The target is a polyketide cyclase/dehydrase/lipid transport protein from Actinomycetes, or possibly one domain of it. The site spans several strands and the loops and helices beside them, and the binder is a 70-residue minibinder.

Target sequence: MSPRSRHLSIVIARPVADIYAFVADPANLPRWAPGLGTSVVHDGDDWYVETPQGRARVRFAPPNPFGVLDHEVLTPSGEVVHVPLRVIADGDGCEVVFTLRPAPGMSDADLDRDEALVTADLARLRQVLEGAAPADRARTGHGVGSDGDVSRPDLRP

Starting binder sequence: HHVQISWSRARDIFKFAPFFSKEMRKRGVSEKEIKKAYNEGVREIAKNPEKMRNFKKSIKEFIEEYMKRR

Backbone model:
Amino acid sequence: MSPRSRHLSIVIARPVADIYAFVADPANLPRWAPGLGTSVVHDGDDWYVETPQGRARVRFAPPNPFGVLDHEVLTPSGEVVHVPLRVIADGDGCEVVFTLRPAPGMSDADLDRDEALVTADLARLRQVLEGAAPADRARTGHGVGSDGDVSRPDLRP
Amino acid sequence: HHVQISWSRARDIFKFAPFFSKEMRKRGVSEKEIKKAYNEGVREIAKNPEKMRNFKKSIKEFIEEYMKRR
């Protein structure tokens, strides 16, 4: 029997489309989730985080209007992590839900430590997005003045 | 087939890489060989949940076994 998942969340005072566009761009990972590695590269159709031991591949769910930012990380040694991640409208803001999936054999202390690390990542995400000017938001996605920029997320309920 | 691990276990792999490199350098192993050896050791450890739970200990044991057959 597998341990229960932990669903960690944070509310960010920015439109859902802004959070979706920022997180969906793997180049932004080091700005809020630096524990994966120090730099991100795009090679062919895939994105990678560079580590001293090689490249870890990061692959997000295809663009969608449902706020699904689920992704997987393939480590340089060949292990895979599935990360369920969702963005949900919360009035004019956004709730981000990160699901921590414990592996078999993890202790409660291990899970508490990892929960603390992910909570810090979410706090960092909020700090980046709530501190960013609208022009910074446009840099992480396509121009915000047209329907084309929001084509990646259509999160209208 | 890829062994599935949790987010926290993946972070352990990245967290302990400097420890592994330092220990292997003390033993005279080149940087190129260290990278290959770590990926080999992690791959073997990840197949065993008990070893993965005790990752730092398992990496230390892997180093000793690696040096015996090197």

All structures and binding effects here are computed, not measured. Each candidate mutates the binder and is compared with the best design so far.

Is S21L affinity-enhancing, affinity-reducing or affinity-neutral?

Prediction: Strongly affinity-reducing. Binder S21, in helix 1, only grazes target Q53, and with leucine the binder cannot be placed reliably. The larger side chain may not fit, though the contacts do not show why. The starting design stays.

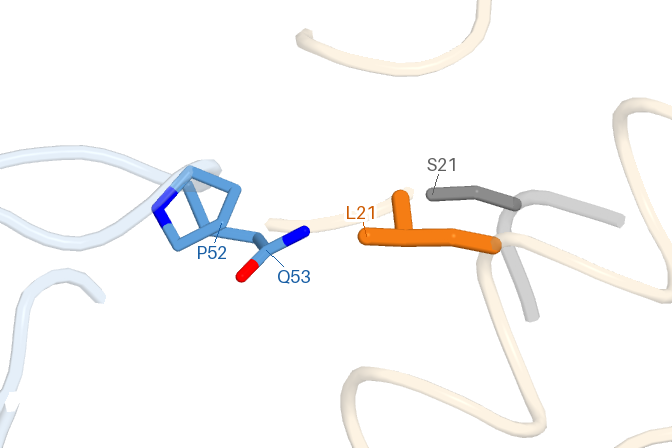
S21L laid onto the earlier pose, with the old side chain gray, the new one orange, and target P52 and Q53 blue. These views use one predicted model apiece and draw its polar contacts as dashes; only those that persist from model to model count as bonds in the text.

Does A10I weaken or strengthen the binder's grip?

Prediction: Strengthens it. In helix 1, alanine hardly reaches target T75 and V81, whereas isoleucine rests against both and against V73. Its branched hydrocarbon probably covers this largely nonpolar strand surface better. A10I is carried forward.

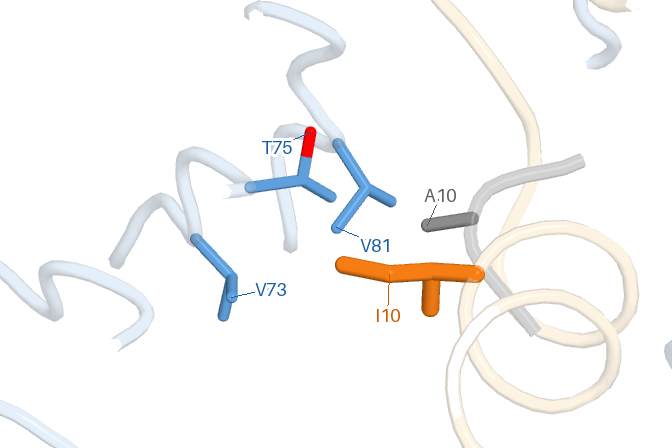
A10I with target V73, T75 and V81.

How do H2L and A17E together rate for binding?

Prediction: Very harmful, most likely. In the binder's opening loop, L2 loses histidine's contact with target V80 and its hydrogen bond to the target G78 backbone, a bond leucine's side chain cannot make. Binder residue 17, in helix 1, still touches target P52. Neither mutation can be blamed alone, and both are dropped.

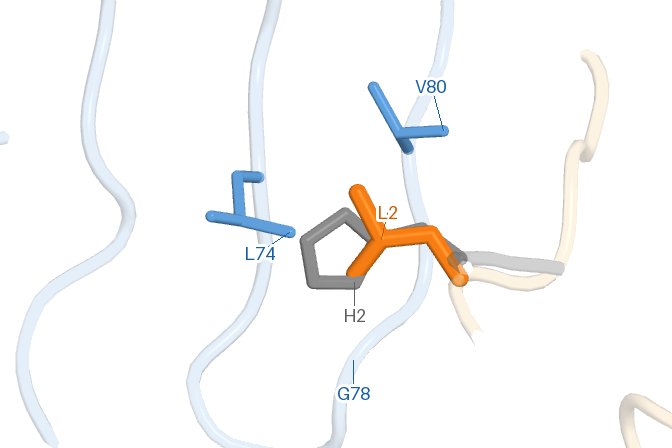
H2L with target L74, G78 and V80.

After I5M and A46R, does the binder attach better?

Prediction: No, about as before. Binder loop residue 5 keeps its contact with target E79 and its backbone hydrogen bond to V80. In helix 2, binder R46 adds a salt bridge to target E79 and a hydrogen bond to the S77 backbone, but binder H2 loses its hold on target G78. Gains and losses may cancel, and the pair is not kept.

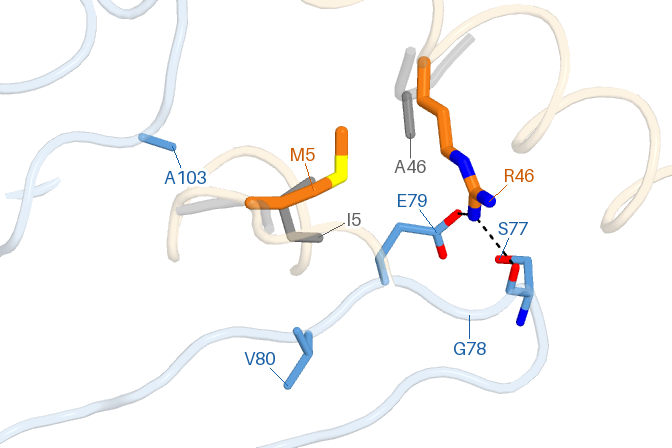
I5M and A46R with target S77, G78, E79 and V80.

How would you categorise the effect of S8T with I13D on affinity?

Prediction: Strongly affinity-reducing. In helix 1, binder S8 hydrogen-bonds to target D114 and touches R113, while binder I13 lies against target Q53. The candidate has no dependable bound structure. Threonine might crowd the serine's niche, or aspartate might be repelled by nearby target E79, but the effects cannot be separated. Both are discarded.

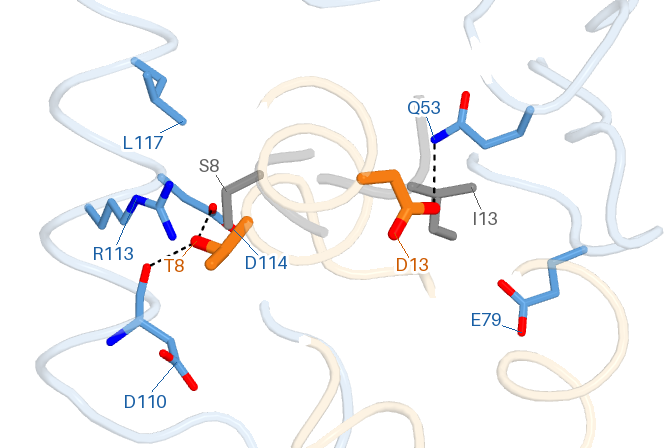
S8T and I13D with target Q53, E79, R113 and D114.

Do S6R and V42L loosen or tighten the grip?

Prediction: They loosen it greatly. Binder loop residue S6 touches target M106 and hydrogen-bonds to D114, and binder V42, in helix 2, meets target S77. Both replacements are bulkier, so crowding is plausible, but no trustworthy model of the complex emerges to show it. Neither is kept.

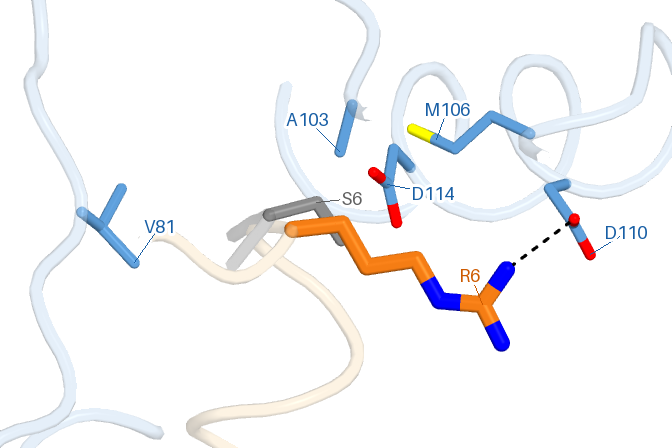
S6R with target M106, D110 and D114.

How would you rate S6D with R53D?

Prediction: Very harmful, most likely. Binder S6 hydrogen-bonds to target D114, while binder R53, in helix 3, forms a salt bridge with target D110 and a hydrogen bond to the G105 backbone. The candidate's placement is uncertain, but either new aspartate could be repelled by this acidic patch. The pair is set aside.

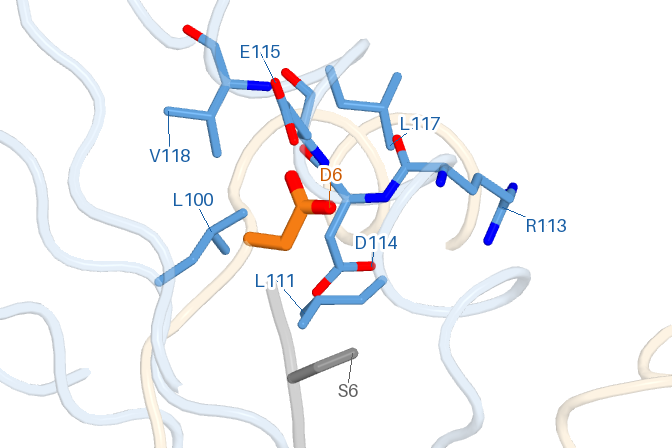
S6D laid onto the earlier pose, with target R113, D114 and E115.

With R11Q and K36E, does the binder attach better than before?

Prediction: Yes, it attaches better. Binder residue 11, in helix 1, keeps touching target G35 but leaves L117. Binder residue 36, in helix 2, has no lasting target contact in either form. Elsewhere, binder F14 gains contact with target A56. The contacts offer no clear explanation, and neither mutation earns the credit alone. Both are carried forward.

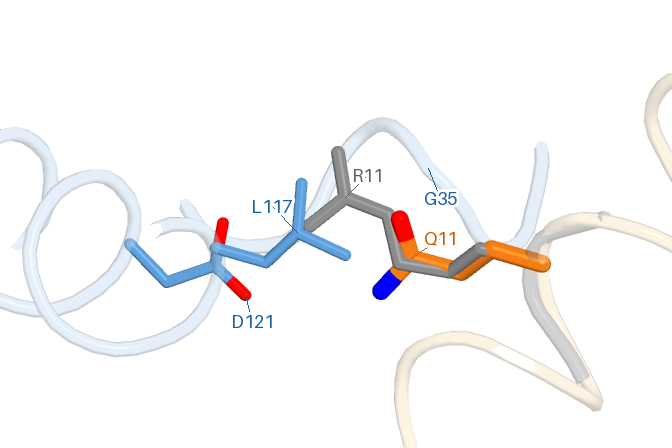
R11Q with target G35, L117 and D121.

Does S21A count as affinity-enhancing, affinity-reducing or affinity-neutral?

Prediction: Affinity-neutral. Neither serine nor alanine consistently touches the target. Taken with S21L, this suggests that small size matters more here than the hydroxyl group. Serine stays.

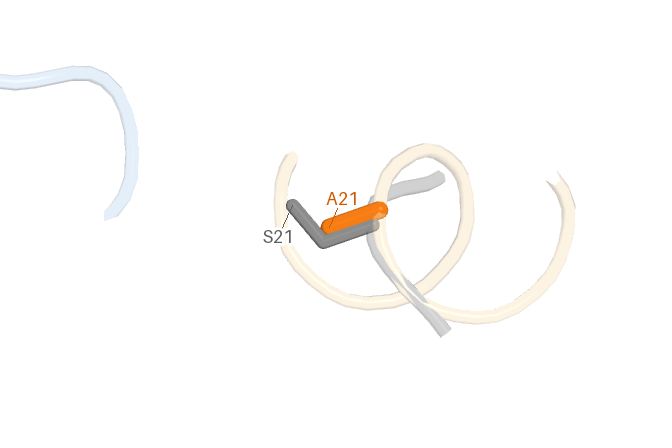
S21A, with no target residue close enough to draw.

Would V42H weaken or strengthen the grip?

Prediction: Weakens it sharply. Binder V42 now sits against target S77 and E79, and histidine trades that packing for a hydrogen bond to E79. Binder F14 and P18 also lose contact with target Q53 and P52, respectively, so the larger ring may shift the binder. Valine is retained.

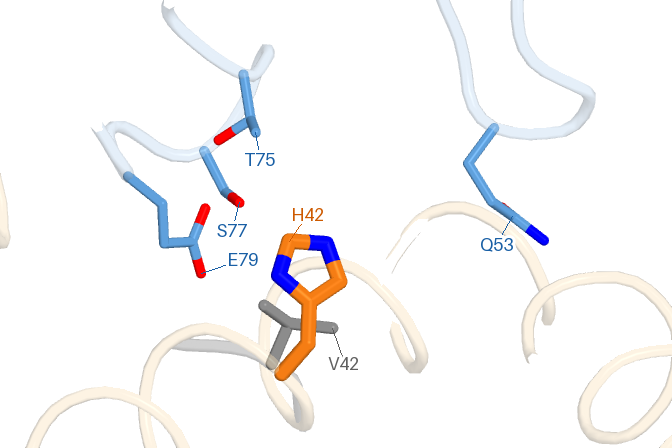
V42H with target Q53, T75, S77 and E79.

How does I10A rate as a change to binding?

Prediction: Neutral, most likely. Alanine gives up packing against target V73 and T75 and only brushes V81, while binder I5 gains contact with that valine. Since A10I helps earlier, isoleucine's advantage may depend on the rest of the sequence, although the contacts do not explain how. Isoleucine remains.

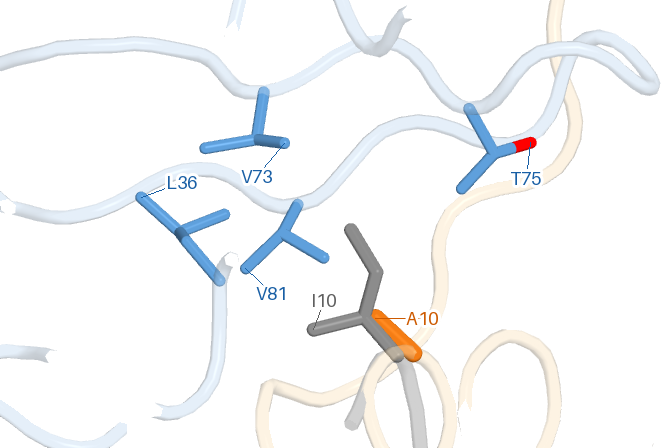
I10A with target L36, V73, T75 and V81.

Does the binder attach better after R9Q?

Prediction: Yes, it attaches better. Binder R9, in helix 1, forms a salt bridge with target D110 but also lies near the positive target R113. Glutamine merely skims target A103 and M106. Relief from repulsion may outweigh the lost salt bridge. R9Q joins the best design so far.

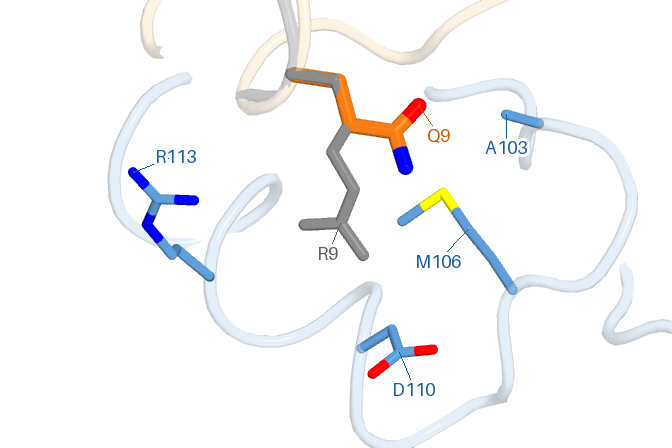
R9Q with target A103, M106, D110 and R113.

Which affinity category fits H2K: enhancing, reducing or neutral?

Prediction: Affinity-neutral. Lysine keeps the contacts with target L74 and V80, though it loses the hydrogen bond to G78 and brings its charge near target R57. That bond therefore seems dispensable, at least while the packing survives. Histidine stays.

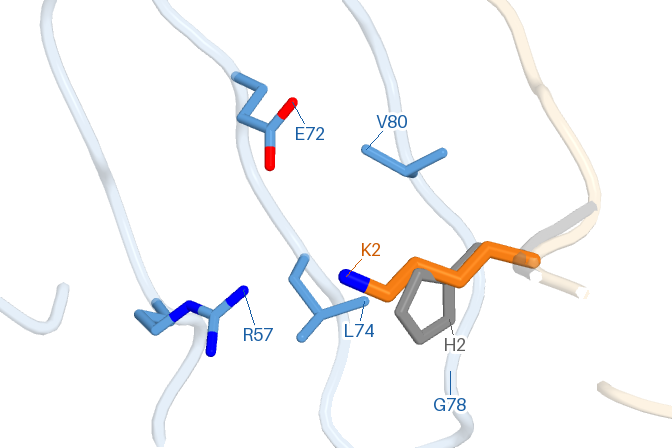
H2K with target R57, L74, G78 and V80.

Is the grip weaker or stronger with Q9M?

Prediction: Weaker. Methionine settles against target A103 and M106, which glutamine scarcely reaches, so the contacts alone do not explain the loss. A neutral polar side chain may better suit this spot beside charged target residues. Glutamine is kept.

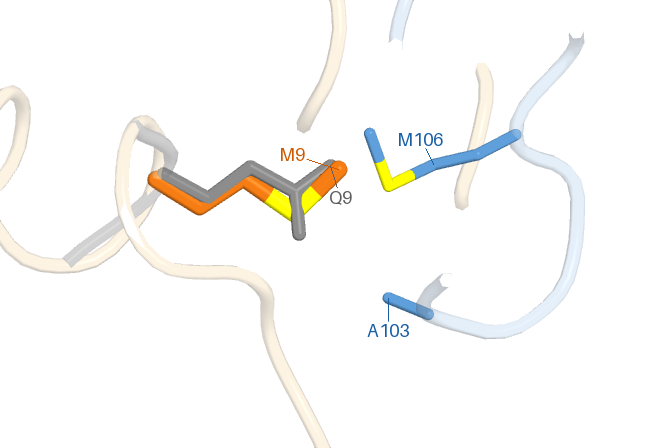
Q9M with target A103 and M106.

How should W7I be rated for binding?

Prediction: Neutral, most likely. Binder W7, in helix 1, nestles among target L36, V81, V83, F98 and V118 and hydrogen-bonds to D121. Isoleucine retains target V81, F98 and V118, and its backbone still bonds to D114. A smaller hydrophobic side chain apparently covers enough of the pocket. With no gain, tryptophan stays.

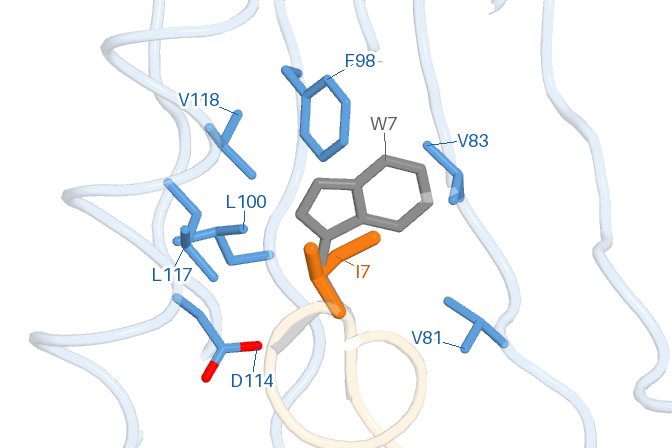
W7I with target V81, V83, F98, D114 and V118.

Does Q9K make the binder attach better?

Prediction: No, it attaches less well. Lysine returns a positive charge to the neighbourhood of target R113, without arginine's salt bridge to D110. This fits the inference that repulsion is costly at binder position 9. The mutation is dropped.

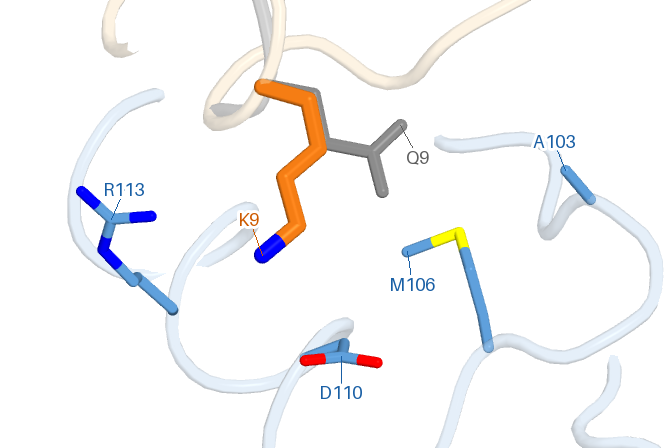
Q9K with target A103, M106, D110 and R113.

Are F14V and A46L together affinity-enhancing, affinity-reducing or affinity-neutral?

Prediction: Affinity-reducing. Binder F14, in helix 1, spans target L36, T51, Q53, A56 and T75, and valine no longer reaches A56 or T75. Binder residue 46 touches target E79 either way. Losing the broad aromatic ring is a plausible cause, but no candidate isolates it. Neither mutation is kept.

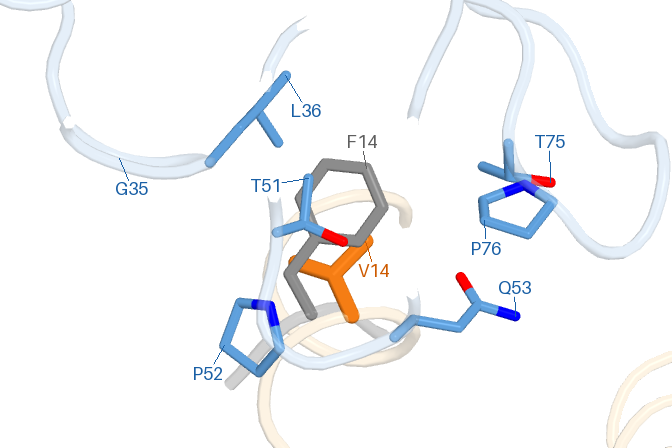
F14V with target L36, T51, Q53 and T75.

The best design overall carries R9Q, A10I, R11Q and K36E, and is predicted to bind far better than the start, with a confidently modelled interface.

Final binder sequence: HHVQISWSQIQDIFKFAPFFSKEMRKRGVSEKEIKEAYNEGVREIAKNPEKMRNFKKSIKEFIEEYMKRR

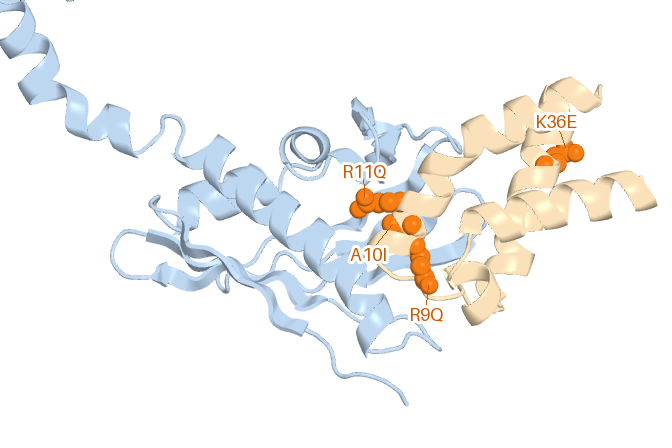
The final complex, with the target pale blue, the binder pale orange and side chains that differ from the start as orange spheres.

The predictions favor a binder whose backbone at positions 3 and 5 pairs with target V80, followed by a helix that lays hydrophobic side chains on the target's strands. Binder position 7 takes tryptophan or isoleucine, and phenylalanine is the better-supported choice at 14. Isoleucine at 10 helps in one setting and matches alanine in another, while histidine or lysine serves at 2.

Around this core, the favored design has binder S6 and S8 bonding to target D114, binder D12 pairing with target R113, and binder R53 pairing with target D110, though none is tested alone. Glutamine is preferred at binder position 9, and Q11 and E36 are supported as a pair. The predictions argue against positive charge or methionine at 9, leucine in place of a small residue at 21, histidine in place of valine at 42 and, from paired mutations only, acidic side chains facing target D110 and D114.